# Reading the interface between an antibody Fv and an HU protein

The target is an HU family DNA-binding protein from Pseudomonadota. The site covers a helix and the following loop near its N-terminus, a helix near its C-terminus, and one strand residue.

Target sequence: MNKTEIIDSVSTSTGMSKMDTARVVNALLEEITKALAKPVPETVTFVGFGTFKVTQREERSGRNPQTGQTITIPAQKTPRFSAGKQLKEACNEDKK

Starting Fv: VH: QVQLQESGAELVRPGASVKLSCKASGYSRRLLNVNWVKQRPGQGLEWIGNIYTFIPLTNYNQKFKDKATLTVDKSSNTAYIQLSSPTSEDSAVYYCTRLVDKEYYWGQGTTLTVSA VL: DIQLTQSPALMSASPGEKVTMTCSASSSVSHVYWYQQKPRSSPKPWIYLVSKLASGVPARFSGSGSGTSYSLTISSMEAEDAATYYCQQLYLFRLTFGGGTKLELK

The predicted pose of the binder on its target:
């Protein structure tokens, strides 16, 4: 299911026009992006659904495995999603 | 495949609160949404209200706000409508219906008769 | 809430006639459904999302419309098509129904 198909599904389930649904969905994704992209990243938590967060590794020294020379491994940020209880339960409804 | 099973016909006296049920089964039995609809004998369809369980959101038609209380038991996939202080105006068939994959699926209806 | 007005309230048609009934909304909608109901039966999904036929609905049925004006058409009336037809809209999670068009066999 791609973004266009999700927008169609949300439009159908809510009765909102496809155009307005697209606007809201795009705005939601932009707000999540803005929160995670801050210099000090914010988490975005949807209770019961999950949390978007950034995992951050500090700059550090390492070794080039081919030459043995000391190198600088730059700081890195990685966006992550952690599923909440209700979402995990929904995926396993037949096991309850 | 998609099934909504409503409770059996009820005969109640005026003022005796009543609770009707609607159980989802089959494929997509998770009750993500449910609507209740009233139809009096020889009359059209009236939307009473609905519940969306995941949002969550409960909506009422203003006409029924003080008459009906909607609930859902997620663990049993059963929706309920409770009618307070029934009168003869509440005698009707009560349907549950829900939107699944762009189409509405309907229960068989529950006939409520409020007698003097 | 958005009001739906169905016209005519009552109509008849002979076998083979083209039938058209309308559903007018008090403000613009985009999600319209049609139901067929016969006496002592629950409403049957007939047309969903304006123009798509529910499973088992004969090809002689069609739906069309946009904005505030919608219609259900039967290209050639059959005896089994005699029923009451209801339109329904969905907007921002809320439903309303039209008053119905009763179609009788002439």
């Amino acid at each position: 299911m791609n973004k266009t198909e999700i927008i169609d599904s949300v439009s159908t389930s809510t009765g909102m026009s496809k155009m307005d649904t697209a606007r809201v969905v795009n705005a939601l994704l932009e707000e999540i992006t803005k929160a995670l992209a801050k210099p000090v990243p914010e988490t975005v938590t949807f209770v019961g659904f999950g949390t978007f967060k950034v995992t951050q590794r500090e700059e550090r020294s390492g070794r080039n495995p081919q030459t043995g020379q000391t190198i600088t491994i730059p700081a890195q940020k990685t966006p992550r999603f952690s599923a909440g209880k209700q979402l995990k339960e929904a995926c396993n409804e037949d096991k309850k | 495949q998609v099934q909504l099973q409503e409770s059996g016909a009820e005969l109640v006296r005026p003022g005796a609160s009543v609770k009707l049920s609607c159980k989802a089964s089959g494929y997509s039995r998770r009750l993500l949404n449910v609507n209740w609809v009233k139809q009096r004998p020889g009359q059209g369809l009236e939307w009473i209200g609905n519940i969306y369980t995941f949002i969550p959101l409960t909506n009422y038609n203003q006409k029924f706000k003080d008459k009906a209380t909607l609930t859902v038991d997620k663990s049993s996939n059963t929706a309920y409508i409770q009618l307070s202080s029934p009168t003869s105006e509440d005698s009707a068939v009560y349907y549950c219906t829900r939107l699944v994959d762009k189409e509405y699926y309907w229960g068989q209806g529950t006939t409520l008769t409020v007698s003097a | 809430d958005i009001q739906l007005t169905q016209s005519p309230a009552l109509m008849s048609a002979s076998p083979g006639e083209k039938v058209t009934m309308t559903c007018s909304a008090s403000s613009s909608v985009s999600h319209v459904y049609w139901y067929q109901q016969k006496p002592r039966s629950s409403p049957k999904p007939w047309i969903y999302l304006v123009s798509k036929l529910a499973s088992g609905v004969p090809a002689r049925f069609s739906g069309s419309g946009s904005g505030t004006s919608y219609s259900l058409t039967i290209s050639s009336m059959e005896a089994e098509d005699a029923a009451t037809y209801y339109c329904q809209q969905l907007y921002l999670f809320r439903l309303t129904f039209g008053g119905g068009t009763k179609l009788e066999l002439k």

Every structure and outcome here is computed, and none comes from an experiment. HC and LC mark the binder's heavy and light chains, and numbering runs sequentially along each chain. The baseline is the best design so far, and it changes only where stated.

## The CDR3 loops and the N-terminal site

Round 1 makes two LC substitutions, Y to T at position 33 and L to I at position 92. LC Y33 grazes target T12, while LC L92 makes a backbone hydrogen bond with target T14 and rests against M16. With both applied, binding is predicted to go down.

The isoleucine keeps the bond but loses target M16, and the threonine has no stable partner, although HC Y52 gains a bond to the target S13 backbone. Lost packing may be the cost, but either substitution could be responsible.

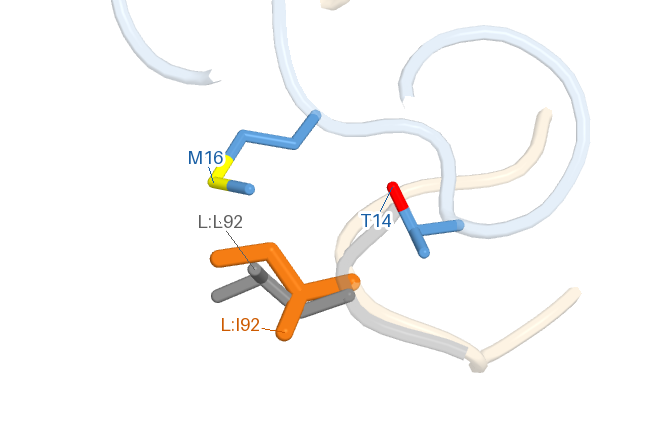
LC L to I at position 92 beside target T14 and M16, with the old side chain gray, the new one orange and target residues blue. Throughout, dashed lines are the polar contacts of just the one model drawn; the description keeps to bonds found in a majority of the models.

Round 2 pairs HC K to N at position 102 with LC F to Q at position 93. The lysine forms a salt bridge with target D8 and touches T12, and the phenylalanine lies against target T14. The model estimates that the pair diminishes binding.

Both new residues retain the packing, and HC F54 picks up target L87, but the salt bridge disappears. Losing that charge pair is a plausible cause, though it is not tested alone.

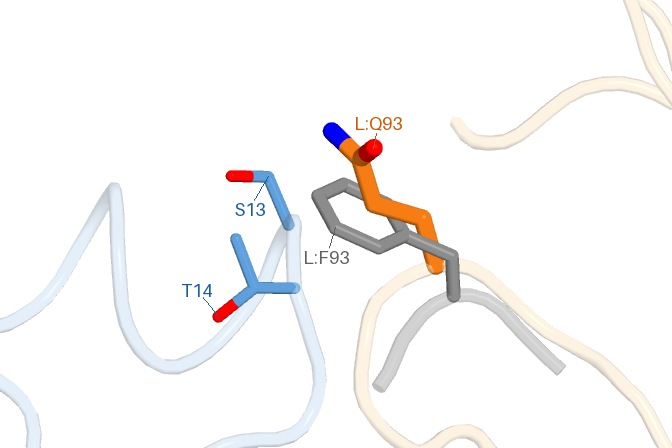
LC F to Q at position 93, with target S13 and T14.

Round 3 changes HC L to N at position 99, where leucine sits against target S13. According to the prediction, this variant binds worse than the baseline. Asparagine finds no lasting contact, and a new one between HC F54 and target Q86 does not compensate. Nonpolar bulk seems useful here.

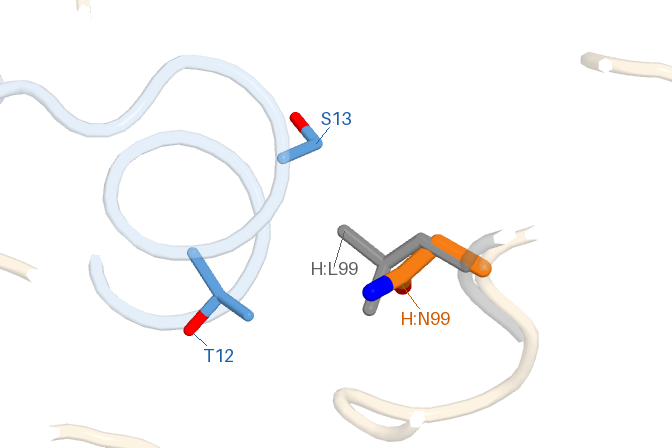
HC L to N at position 99, with target T12 and S13.

Round 4 tries LC L to M at position 92, the residue that bonds to target T14 and touches M16. Taken on its own, this appears neutral for predicted binding. Methionine keeps both contacts and adds a backbone bond to target G15, while LC H31 loses its own, which may amount to an even trade.

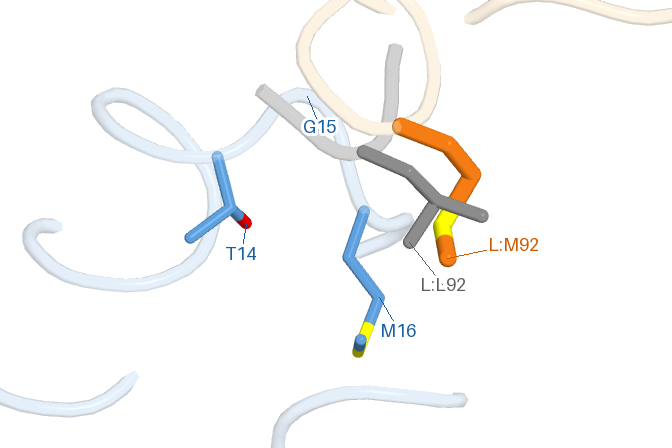
LC L to M at position 92, with target T14, G15 and M16.

Round 5 changes LC Y to H at position 91, which only brushes target T14 and G15. With this substitution, binding is expected to stay about flat. Histidine is just as peripheral, and the bond to target G15 again passes from LC H31 to LC position 92.

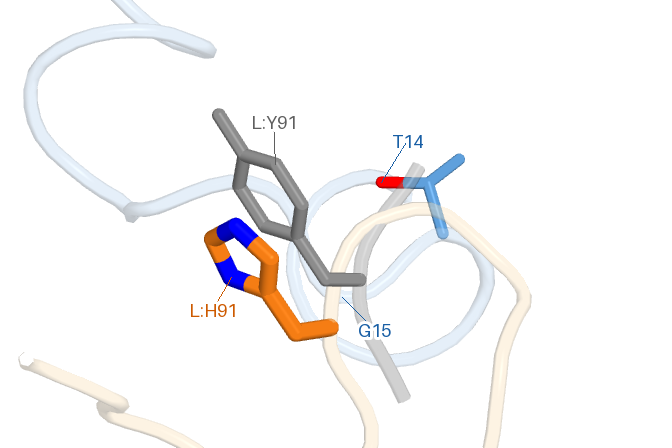
LC Y to H at position 91, with target T14 and G15.

## The target loop and the C-terminal helix

Round 6 combines HC F to Q at position 54 with LC L to K at position 90. The phenylalanine skims target F49, and the leucine lies against target T14 and G15. The model estimates a large loss of binding.

The variant cannot be placed reliably on the target, so its contacts are unknown. Burying a lysine charge could be costly, but that is a guess, and the lost aromatic ring may matter too.

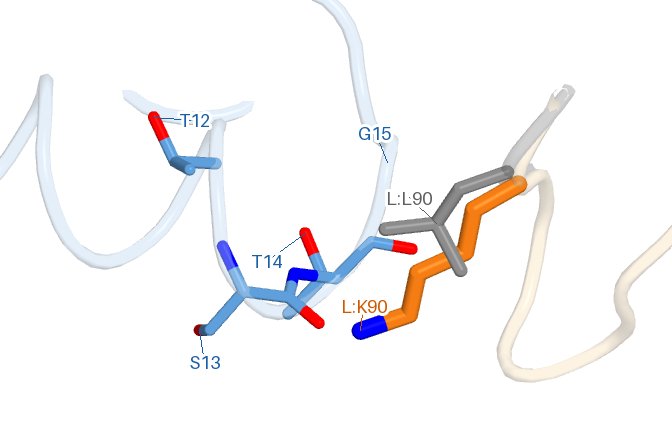
LC L to K at position 90, overlaid on the earlier design's pose, with target T12, S13, T14 and G15.

Round 7 makes HC R to Y at position 30 and LC L to F at position 90. The arginine touches target E93, and the leucine target T14 and G15. According to the prediction, the variant binds about as well as the baseline.

Tyrosine spans target E89, A90 and E93, phenylalanine adds target S13, and HC S28 and R29 both bond to target E93. The contacts do not explain why this broader interface brings no gain.

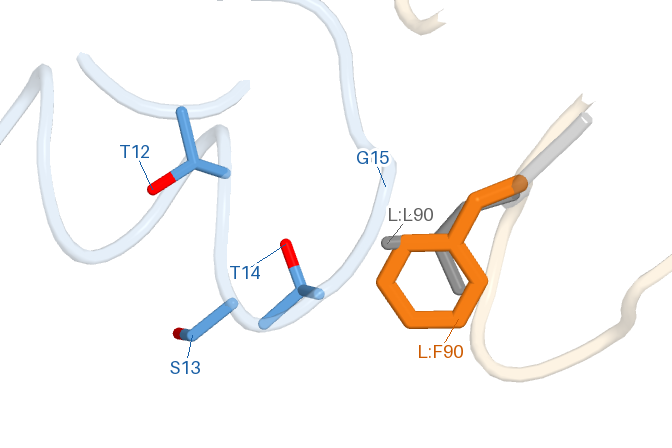
LC L to F at position 90, with target T12, S13, T14 and G15.

Round 8 joins HC R to V at position 30, beside target E93, with LC H to N at position 31. The histidine touches and hydrogen bonds to target S11 and G15. Together, the substitutions appear to disfavor binding in the model.

Valine still meets target E93. Asparagine stays against target G15 and bonds to the T12 backbone, but lets go of S11. That loss may outweigh new contacts from HC F54 and LC S30, though valine could also contribute.

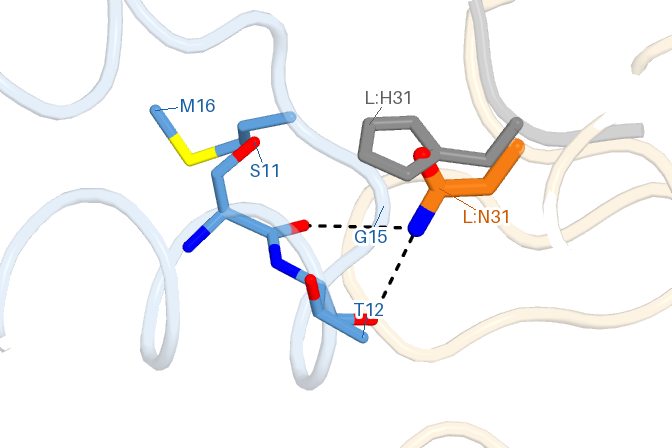
LC H to N at position 31, with target S11, T12, G15 and M16.

Round 9 changes HC R to S at position 29, which has only a glancing contact with target E93. If this is applied, predicted binding stays roughly level. Serine makes no persistent contact, suggesting the arginine contributes little in this baseline.

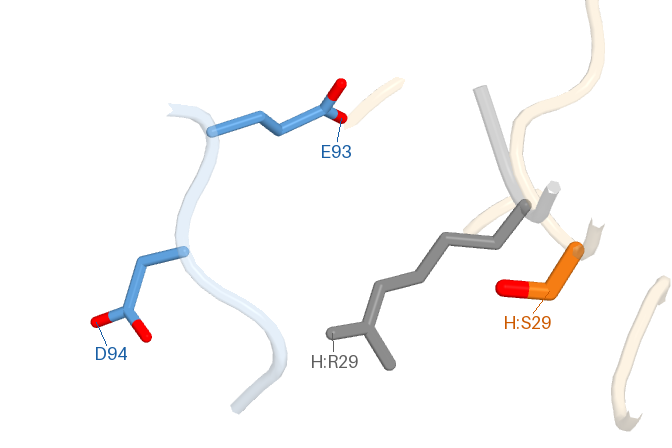
HC R to S at position 29, with target E93 and D94.

Round 10 changes LC L to N at position 90, replacing the side chain against target T14 and G15. The model estimates that this boosts binding, and the variant becomes the baseline.

Asparagine hydrogen bonds to the target T12 backbone. Carbonyls near a helix end often lack partners, so an amide donor plausibly suits this spot. Elsewhere, HC R30 gains a salt bridge with target D94 and HC F54 settles against target Q86 and L87, while LC H31 gives up its packing on target S11 and its bond to G15.

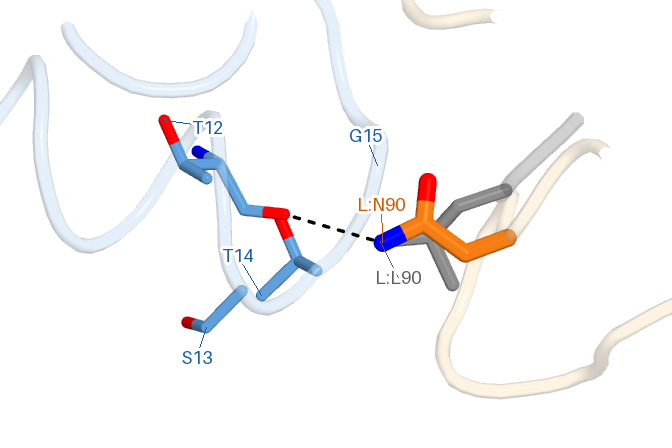
LC L to N at position 90, with target T12, S13, T14 and G15.

Round 11 makes LC L to N at position 49, which grazes target T12, and LC L to R at position 92, which engages target T14 and M16. According to the prediction, the variant binds worse than the new baseline.

The asparagine has no regular contact, and the arginine keeps only the backbone bond to target T14. HC R30 and LC H31 gain some packing, but the salt bridge to target D94 goes. As in round 1, losing target M16 is a possible cause.

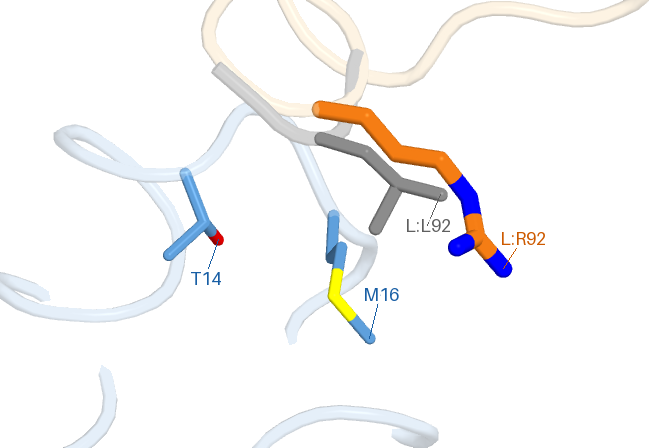
LC L to R at position 92, with target T14 and M16.

Round 12 pairs HC R to S at position 30 with LC F to M at position 93. The arginine now bonds to the target A90 backbone and forms salt bridges with E93 and D94, while the phenylalanine touches target T14. Taken together, these appear to favor predicted binding, and both join the baseline.

Serine hydrogen bonds to target E93 through its backbone and side chain. Methionine keeps the packing on target T14 and restores a backbone bond seen in the starting design. These bonds may be worth more than the flexible arginine's salt bridges, but the credit cannot be divided.

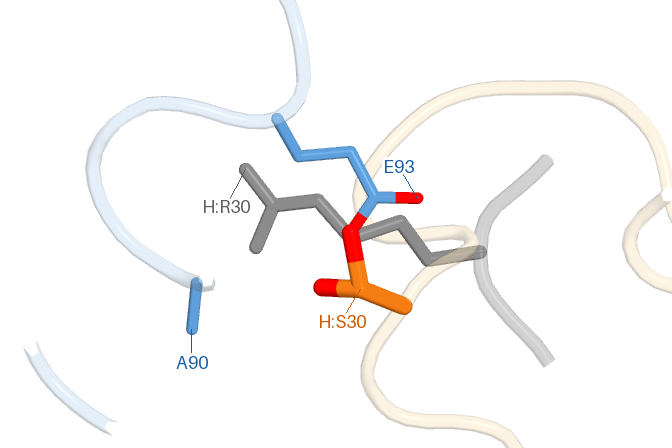
HC R to S at position 30, with the old binder overlaid on the new pose beside target A90 and E93.

Round 13 makes LC Y to H at position 33 and LC N to S at position 90. The tyrosine brushes target T12, and the asparagine bonds to its backbone. With both applied, binding is predicted to fall sharply.

Histidine has no stable contact, and serine only skims target T12, T14 and G15. Serine is probably too short to make the bond, although both variants that replace LC Y33 fare worse, so the tyrosine may matter too.

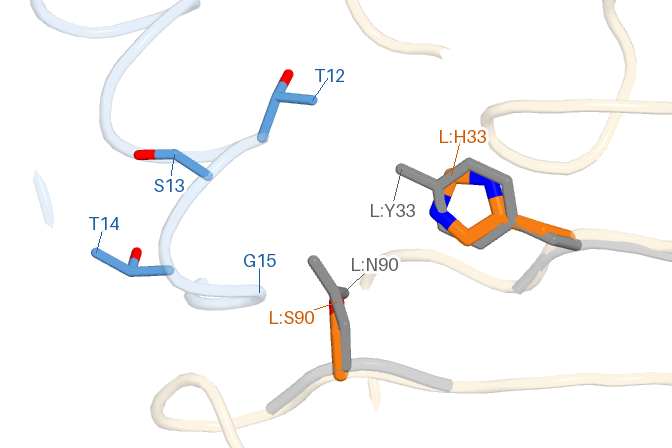
LC N to S at position 90 and Y to H at position 33, with target T12, S13, T14 and G15.

Round 14 combines HC L to G at position 99 with LC H to D at position 31. The leucine covers target T12 and S13, and the histidine bonds to target S11 and M16 while touching G15. The model estimates that binding is greatly diminished.

Glycine loses the packing, aspartate makes only faint contacts, and LC S30 stops packing against target S17, although LC L49 gains T12. Weakening two neighboring anchors at once likely explains the size of the drop.

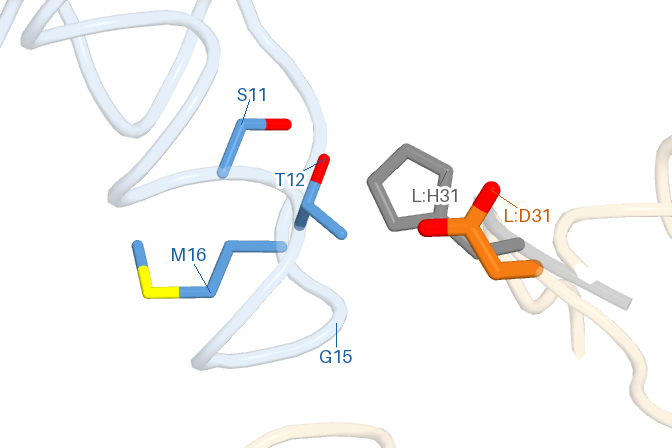
LC H to D at position 31, with target S11, T12, G15 and M16.

## The rim of the interface

Round 15 changes HC S to T at position 28, which has no consistent target contact. According to the prediction, the variant binds much like the baseline. Threonine just reaches target E93, apparently too lightly to matter.

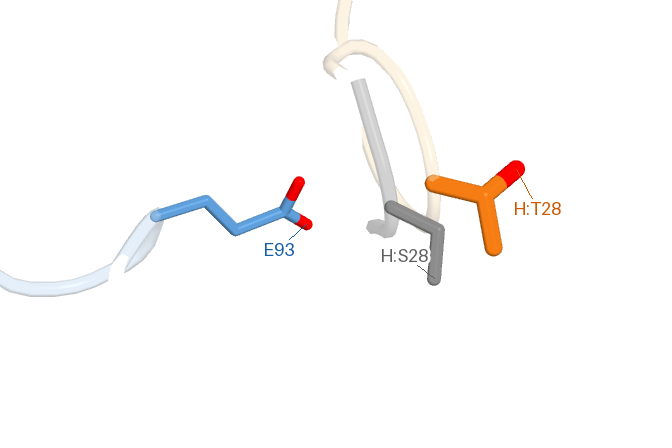
HC S to T at position 28, with target E93.

Round 16 changes LC S to A at position 30, where serine touches target S17 and bonds to its backbone. On its own, this appears neutral for modelled binding. Alanine loses the bond but rests against target M16 and S17, so the hydroxyl seems dispensable.

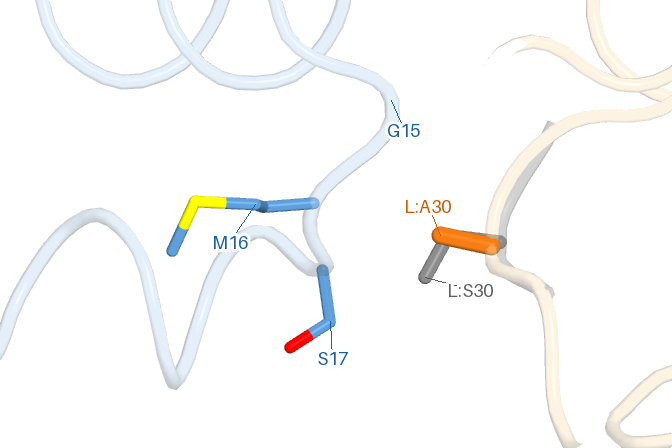
LC S to A at position 30, with target G15, M16 and S17.

Round 17 makes HC L to V at position 31, which grazes target A90, and HC I to F at position 55, which has no stable partner. With both applied, binding is expected to stay about flat. Valine loses touch while phenylalanine meets target F49, so the effects may be small or may cancel.

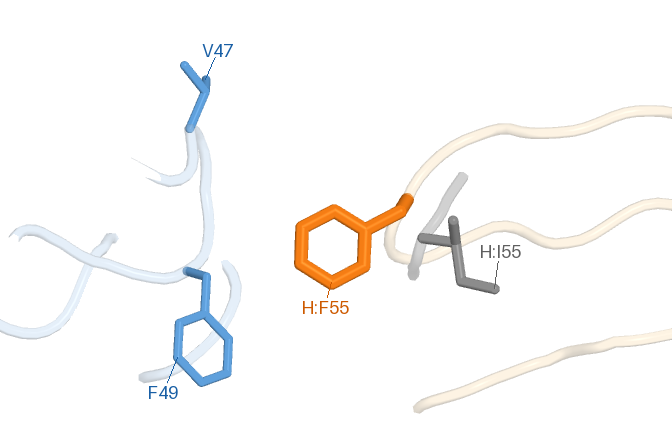
HC I to F at position 55, with target V47 and F49.

Round 18 combines HC S to T at position 28 with LC K to N at position 52. Neither original residue holds a target contact. The model estimates little change in binding. Threonine brushes target E93, asparagine stays unengaged, and HC K102 loses its packing on target T12 at no evident cost.

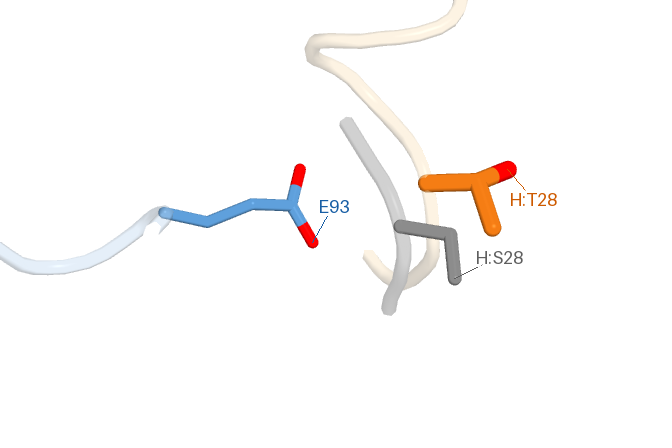
HC S to T at position 28 in the paired variant, with target E93.

## The whole interface

The best design is the one from round 12, carrying HC R to S at position 30, LC L to N at position 90 and LC F to M at position 93. It is predicted to bind far better than the start, with moderate confidence in the modelled interface.

Final Fv: VH: QVQLQESGAELVRPGASVKLSCKASGYSRSLLNVNWVKQRPGQGLEWIGNIYTFIPLTNYNQKFKDKATLTVDKSSNTAYIQLSSPTSEDSAVYYCTRLVDKEYYWGQGTTLTVSA VL: DIQLTQSPALMSASPGEKVTMTCSASSSVSHVYWYQQKPRSSPKPWIYLVSKLASGVPARFSGSGSGTSYSLTISSMEAEDAATYYCQQNYLMRLTFGGGTKLELK

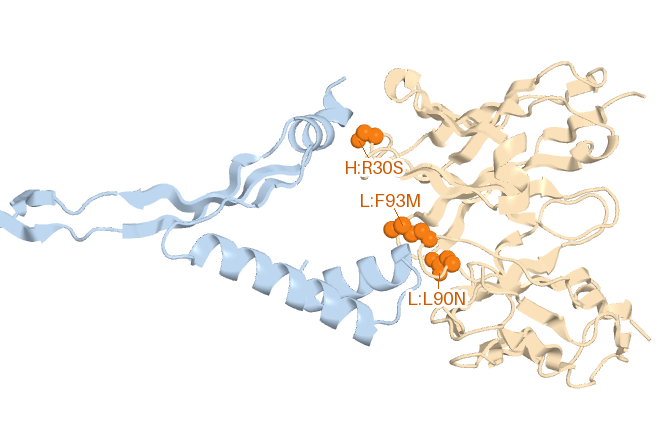
The final complex, with the target pale blue, the binder pale orange and side chains that differ from the start as orange spheres.

The predictions favor hydrogen bonds to the target backbone from S11 to M16, supported by nonpolar packing. The clearest evidence, from single substitutions, is for asparagine at LC 90 bonding to target T12 and leucine at HC 99 covering target S13.

Paired substitutions suggest histidine at LC 31 for target S11, a positive charge at HC 102 for target D8, and a side chain at LC 92 that reaches target M16, as leucine and methionine both do. Serine at HC 30, bonding to target E93, is favored together with methionine at LC 93 against target T14. HC F54 supplies an aromatic face for target F49, Q86 and L87.

The predictions argue against a small or polar residue at HC 99. More tentatively, they disfavor lysine or serine at LC 90, asparagine or aspartate at LC 31, isoleucine or arginine at LC 92, and replacing LC Y33. The rim tolerates the substitutions tried, but extra contacts there bring no clear predicted gain.